The target, an anti-sigma factor from Enterobacterales, posed a problem of mixed chemistry: a binder had to cover largely nonpolar side chains on β-strands while accommodating neighboring loops of proline, glycine and polar residues.

Target sequence: LPLKKPLRQSRPYLGWMVAAGLAAVTVVTWYSTRTPELAPLMVLNDAQQHGQWIVSADSRRQYLSITPLRPNAVAAQNSLQLWLIPAGKAPISLGLLQRDIPTHVALRNNTLTPDAMIAISLEPEGGSPTGQPTGPVLYSGKI

Starting minibinder, 64 residues: SFDSLLPLVVFPLLYSYYKKYKAAGDSGLASRIARLMEKGSKADSKEEFESFYSDAEALHKEVQ

Predicted starting complex, target first:
Amino acid sequence: LPLKKPLRQSRPYLGWMVAAGLAAVTVVTWYSTRTPELAPLMVLNDAQQHGQWIVSADSRRQYLSITPLRPNAVAAQNSLQLWLIPAGKAPISLGLLQRDIPTHVALRNNTLTPDAMIAISLEPEGGSPTGQPTGPVLYSGKI
Amino acid sequence: SFDSLLPLVVFPLLYSYYKKYKAAGDSGLASRIARLMEKGSKADSKEEFESFYSDAEALHKEVQ
């Protein structure tokens, strides 16, 4: 029985390691860069009950997307601010909205409960100076 | 649902009073309104929020 090992056998092993490494990198990169799927959750209405915004959320309700249904004319000195209002609690700021494109927000430690409301108020440029609404609520909806 | 709408009216109203009395130089009343707004923002139960609304109503009546 021959005692020497052919060097040729290490070539298939090396090729498989490179292929496995590339596959692993591809999978990790794909998972690391993919965006959550968002599905419509609710509509935010104006005072006349016309839908003006769609709120979408991922399946775990940790991320929201707030999409305008119509163009909004808001003066340059003002901002639209998004609020979560849990039942029996003070409003929590979810940040400022972009006028013409979807705004993405993370809920972080906040929970979308069945009794909560989402609202959009008109605020000074840069948002509420107090951390609570200071201007009129233009749009709202109940989860 | 009306329970969720009330802070959206009360907080802007208190802020408008705060600005009014701060501009008028009534630092005592302005400070009371600021503390009331802070109390409301920190309310973490139905009872605390009801106390906030009661105080806000009393302030509203006082400044009429």

All structures and effects on binding were computed, not measured. Each variant was made from, and compared with, the best design so far, called the reference. Mutated positions are always the binder's.

## Variant 1

L to K at position 8 was paired with S to E at position 41. L8, in helix 1, had rested on target I85, A119 and V137, and S41, in helix 2, on target Q132. The result was a predicted loss, with no reliable binding mode. Burying lysine among nonpolar side chains was a plausible cost, though the glutamate may have contributed.

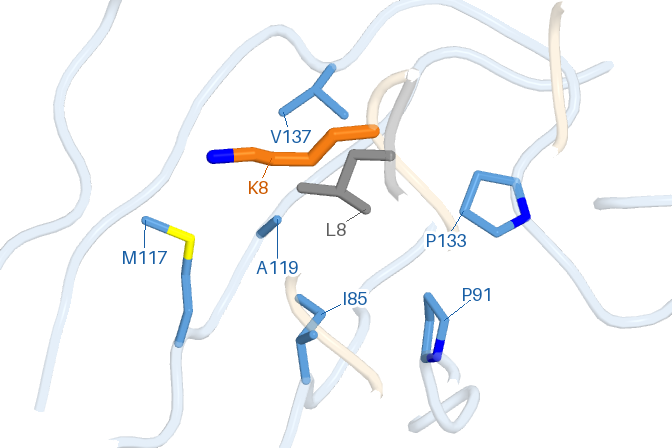
L to K at position 8, overlaid on the reference pose, with the old side chain gray, the new one orange and target residues, including I85, A119 and V137, blue. Here and below, any dashes link polar atoms that lie close in one sampled model; the discussion ignores those that don't recur across predictions.

## Variant 2

The same leucine and serine were replaced differently: L to F at position 8 and S to G at position 41. This variant was predicted to bind more tightly and became the reference. F8 kept leucine's partners and added target W83, P91, S121 and P133, while G41 only grazed target A90 and Q132. Binder F11 traded target P91 for P133. The ring probably filled the hydrophobic patch better, although the glycine's share was not isolated.

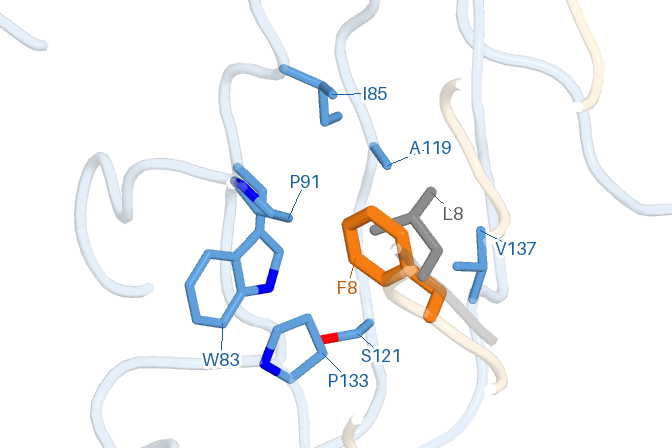
L to F at position 8, among target W83, I85, A119 and V137.

## Variant 3

A to K at position 43 altered a loop residue that had brushed target K89 and A90. A large loss was predicted, and the binder could not be placed with confidence. A long cationic side chain may have been crowded or repelled near target K89.

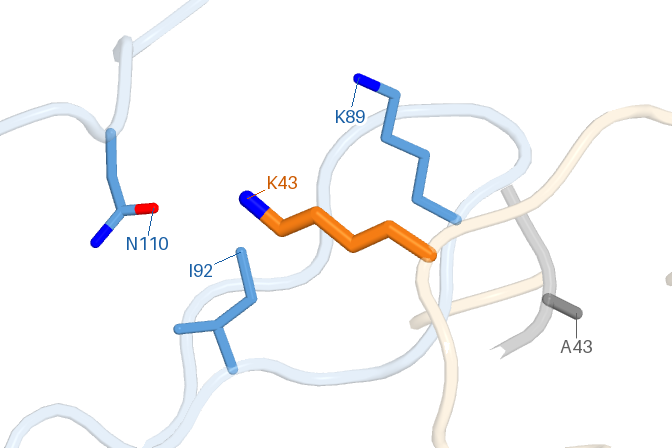
A to K at position 43, overlaid on the reference pose near target K89, I92 and N110.

## Variant 4

F to A at position 11 came with D to S at position 44. F11 had lain against target Q132 and P133, and D44 had formed a salt bridge with target K89. The pair was computed to be highly unfavorable, leaving no dependable pose. Removing either the ring or the charge could have been responsible.

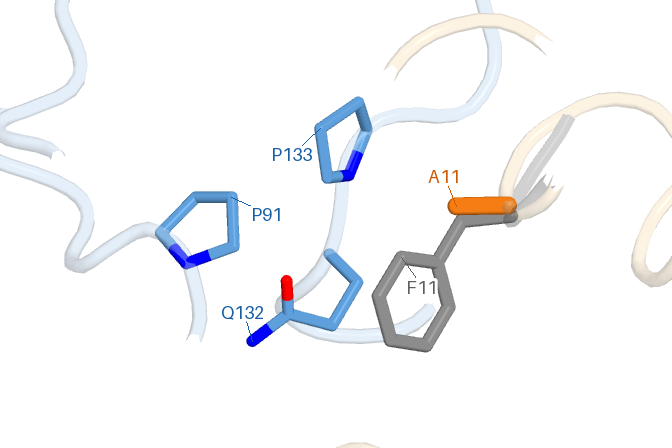
F to A at position 11, overlaid on the reference pose near target P91, Q132 and P133.

## Variant 5

F to Y at position 8 added a hydroxyl to the ring on the hydrophobic patch, and S to D at position 45 changed a loop residue that had skimmed target G88. The variant was expected to be a much weaker binder, and its placement was uncertain. Burying the hydroxyl may have been costly, but the aspartate could not be excluded.

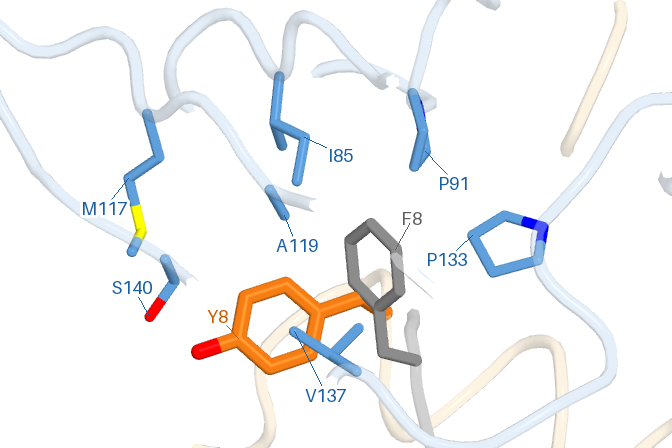
F to Y at position 8, with target I85, M117, A119 and V137.

## Variant 6

S to Y at position 4 accompanied G to L at position 41. S4 had touched target M117, and G41 had sat at the edge of target A90 and Q132. Binding was predicted to be far weaker, with no convincing complex. One or both sites perhaps lacked room for the larger residue.

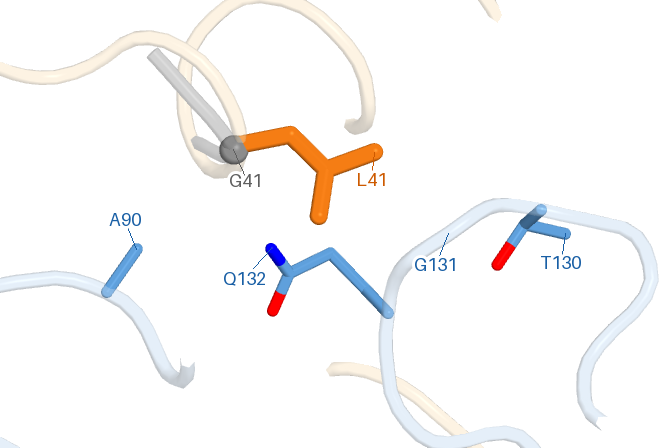
G to L at position 41, overlaid on the reference pose near target A90 and Q132.

## Variant 7

F to L at position 49 shrank a helix 3 residue that had covered target G88, K89 and A90. It brought a predicted gain and was carried forward. L49 still met G88 and K89, and backbone-to-backbone hydrogen bonds appeared from binder A43 to target A90 and from binder K46 to target G88. Binder D44 also packed against its salt-bridge partner. The smaller side chain apparently let the two backbones settle together.

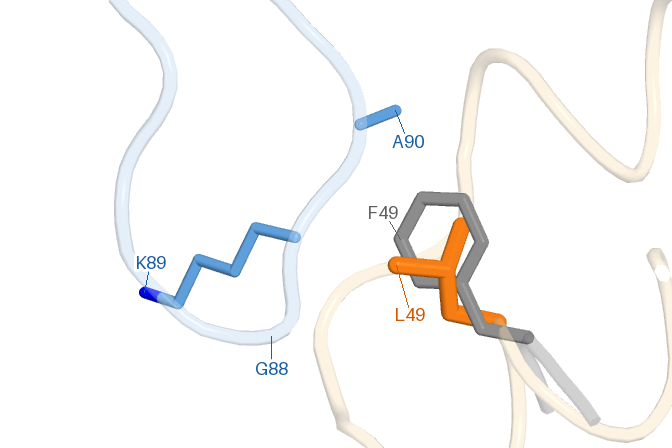
F to L at position 49, beside target G88, K89 and A90.

## Variant 8

F to T at position 11 and Y to M at position 15 removed two rings from helix 1. F11 had contacted target Q132 and P133, and Y15 target P129, T130 and T134. The predicted loss was large, and no pose was trustworthy. This target loop may need broad aromatic faces against it.

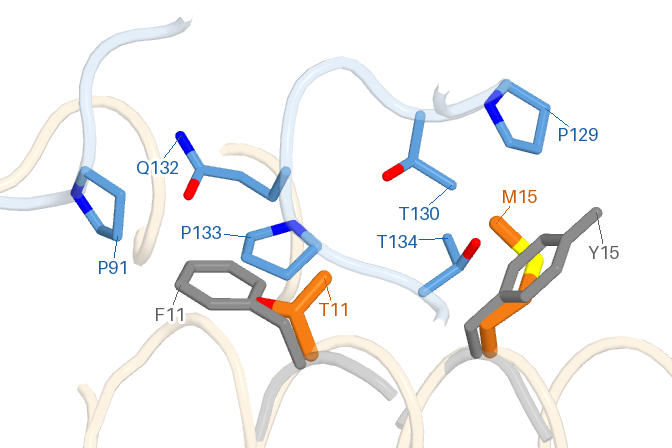
F to T at position 11 and Y to M at position 15, overlaid on the reference pose near target P129, Q132 and P133.

## Variant 9

S to I at position 4, beside target M117, was combined with D to Q at position 44, the salt-bridge partner of target K89. Predicted binding was essentially unchanged, so the reference stood. I4 reached target I85 as well as M117, Q44 only grazed target G88 and K89, and binder L5 lost a contact with target S140. Added packing may have offset the missing salt bridge, or neither mattered much.

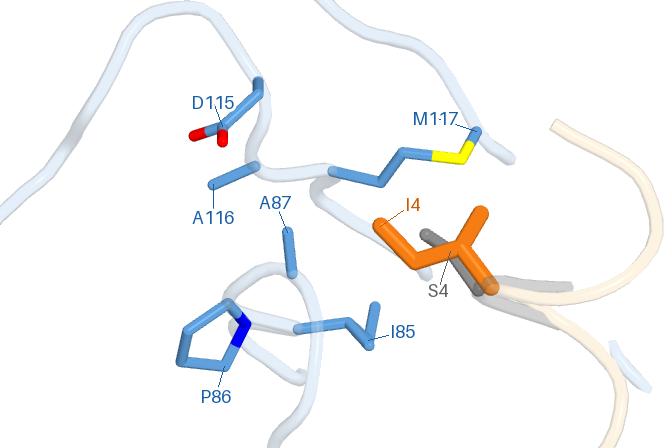
S to I at position 4, near target I85 and M117.

## Variant 10

P to W at position 7 was joined by A to F at position 43. P7 had leaned on target P91, and the A43 backbone had hydrogen-bonded to target A90. Together they were computed to be strongly unfavorable, without a well-defined pose. Either bulky ring could have held the binder away from that target loop.

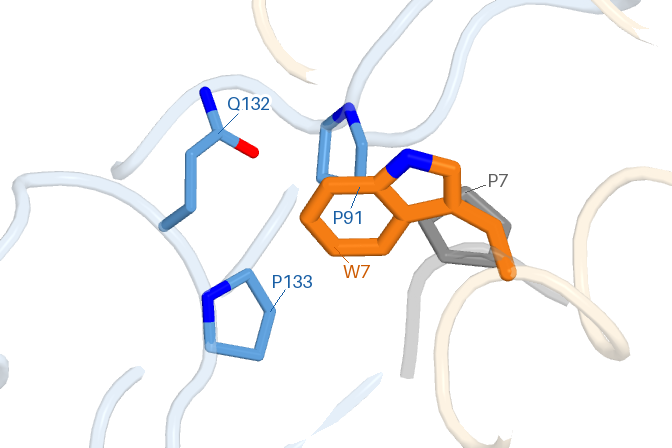
P to W at position 7, with target P91, Q132 and P133.

## Variant 11

S to A at position 4 came with E to R at position 57. S4 had touched target M117, whereas E57, in helix 3, had no persistent target contact. Expected to be a stronger binder, this variant became the reference. A4 still met M117 and R57 found no steady partner, so the contacts did not explain the result. Alanine's helix preference or the altered overall charge may have helped.

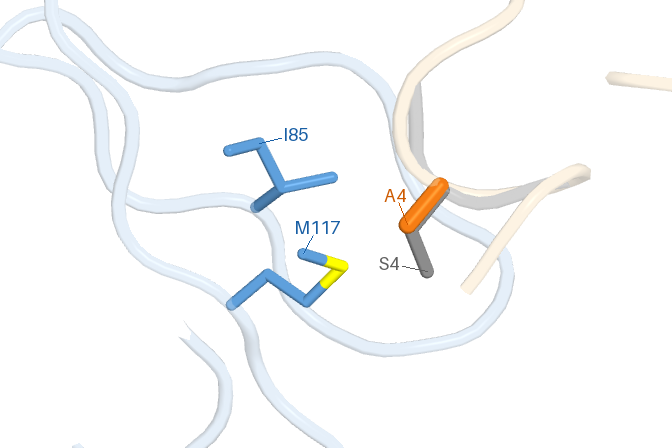
S to A at position 4, beside target I85 and M117.

## Variant 12

L to F at position 5 was paired with K to D at position 46. L5 had rested on target M117, and the K46 backbone had hydrogen-bonded to target G88. The variant was predicted to bind more weakly. F5 added target V137 and S140, while D46 scarcely reached G88, whose backbone hydrogen bond passed to binder S45. Rearrangement there may have outweighed the extra packing, or the ring itself fitted poorly.

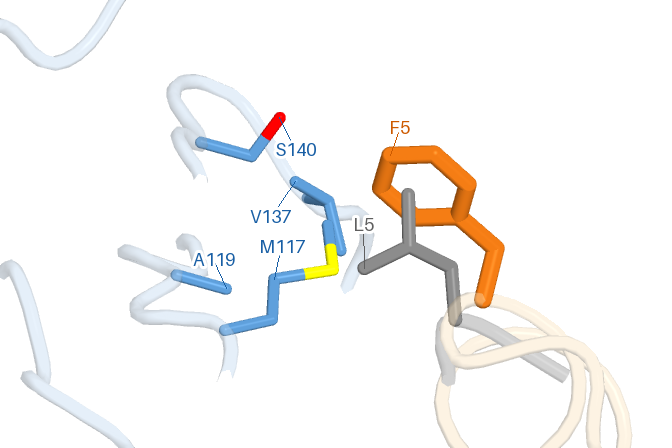
L to F at position 5, near target M117, V137 and S140.

## Variant 13

Y to D at position 15 replaced the ring lying on target P129, T130 and T134. A large predicted loss followed. The binder adopted a different pose, in which D15 hydrogen-bonded to the backbone of target G51. A short, charged side chain presumably could not supply the packing that had helped hold the original arrangement.

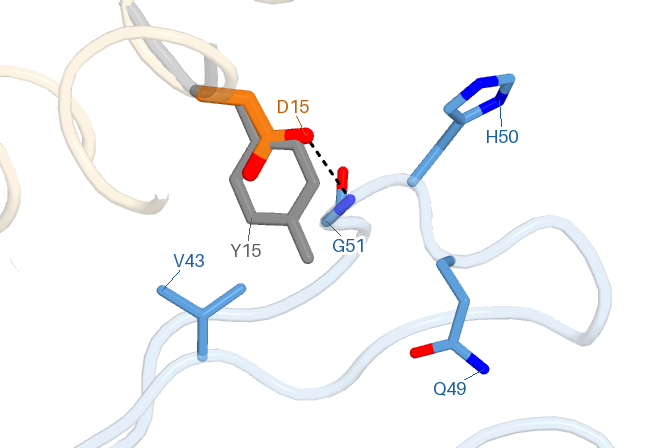
Y to D at position 15, with the reference binder overlaid on the new pose near target Q49, H50 and G51.

## Variant 14

P to T at position 12 changed a residue nestled against target P133 and T134. The mutation was computed to be very unfavorable. T12 retained only T134, and binder F8 lost target S121. Although proline often disrupts helices, here it may have shaped helix 1 to fit the target.

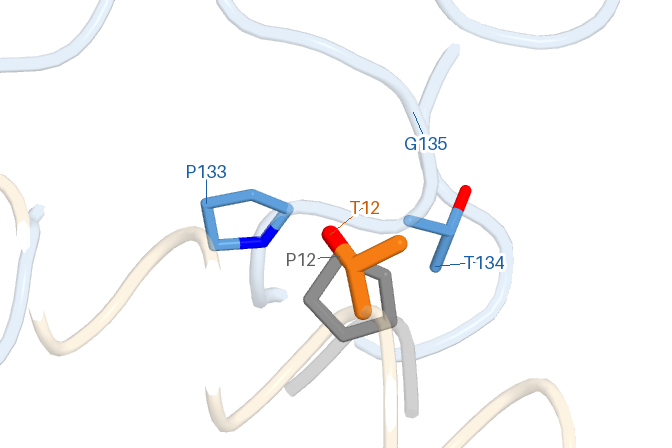
P to T at position 12, beside target P133, T134 and G135.

## Variant 15

F to T at position 11, now alone, removed the ring facing target Q132 and P133. The variant was predicted to bind much more weakly. T11 touched the same residues, so the partners alone gave no explanation. A small, branched side chain probably covered less of their surface.

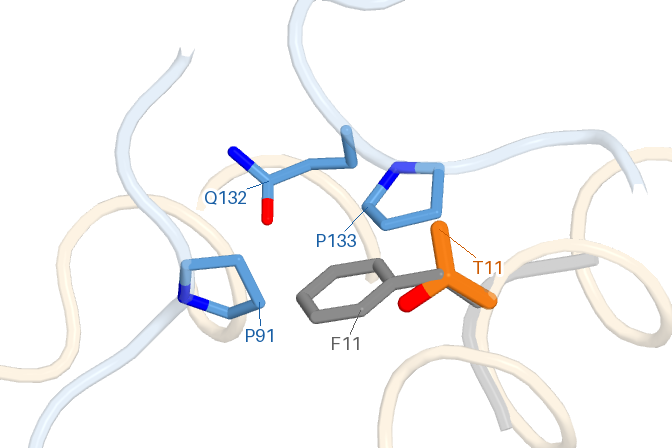
F to T at position 11, with target P91, Q132 and P133.

## Variant 16

F to Y at position 11 added a hydroxyl to that same ring on target Q132 and P133. The outcome was a large predicted loss. Y11 kept both partners, while binder D44 lost its packing against target K89. The hydroxyl may have been hard to accommodate, though these modest contact changes hardly accounted for the size of the effect.

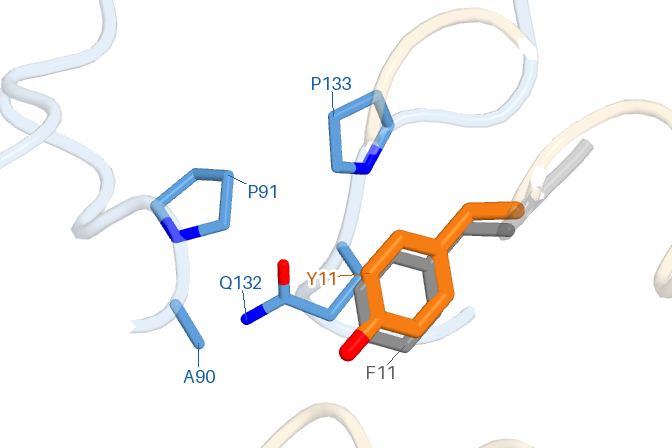
F to Y at position 11, near target A90, P91, Q132 and P133.

## Variant 17

L to I at position 5 and F to I at position 11 placed β-branched residues where leucine had met target M117 and phenylalanine target Q132 and P133. A far weaker binder was expected, and no reliable pose emerged. Hydrophobicity alone may not suffice at position 11, although the mutation at position 5 confounded that reading.

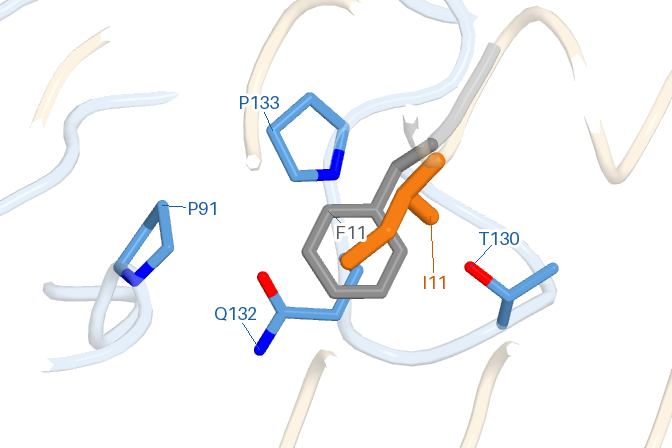
F to I at position 11, overlaid on the reference pose near target P91, Q132 and P133.

## Variant 18

F to I at position 8 replaced the ring seated among target W83, I85, P91, A119, S121, P133 and V137. It was computed to be strongly unfavorable. I8 kept all but S121, yet binder A4 and L5 left target M117, and binder A43 lost its hydrogen bond to target A90. Binder F11 gained target P91, and binder P12 gained target G135. The change in shape seemed to shift how the whole binder sat.

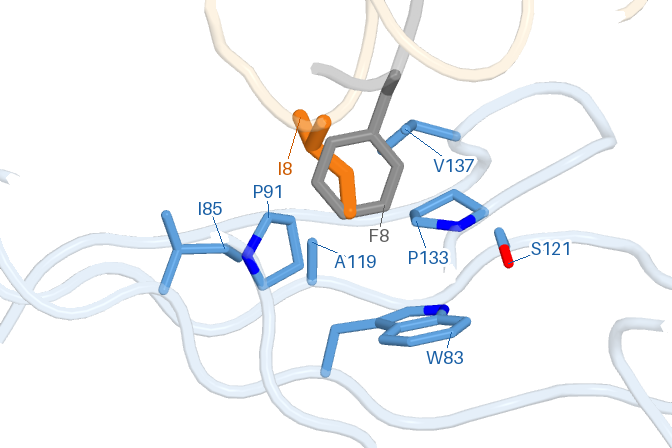
F to I at position 8, among target W83, I85, S121 and V137.

## The best design and what the target wants

Variant 11 was the best overall and was predicted to bind far more tightly than the start, with a confidently modelled interface. It carried S to A at position 4, L to F at position 8, S to G at position 41, F to L at position 49 and E to R at position 57.

Final sequence: SFDALLPFVVFPLLYSYYKKYKAAGDSGLASRIARLMEKGGKADSKEELESFYSDARALHKEVQ

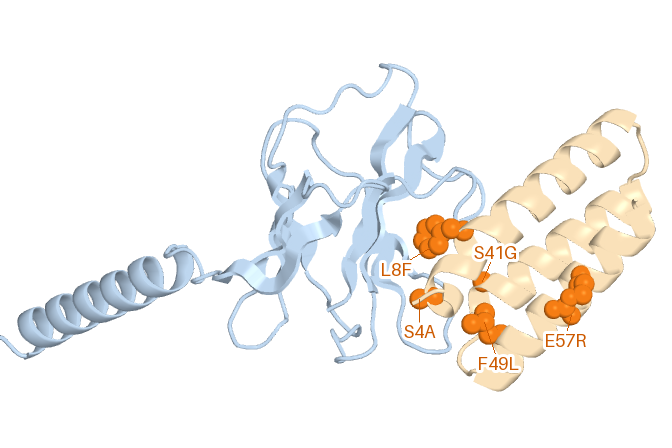
The final complex, with the target pale blue, the binder pale orange and side chains that differ from the start as orange spheres.

The predictions favored an interface carried by helix 1: phenylalanine at position 8 on the hydrophobic strand patch, then phenylalanine at 11, proline at 12 and tyrosine at 15 along the target loop from P129 to T134. Binder A4 and L5 on target M117, and binder P7 on target P91, completed that face, although none was mutated alone.

Against target G88 to A90, the predictions favored close backbone approach, with leucine over phenylalanine at position 49 and alanine at 43. The salt bridge from binder D44 appeared dispensable, at least alongside isoleucine at position 4.

Single mutations argued against isoleucine at position 8, threonine or tyrosine at 11, threonine at 12, aspartate at 15 and lysine at 43. Paired mutations suggested, less firmly, avoiding a charge or hydroxyl at position 8 and large side chains at 7, 41 and 43.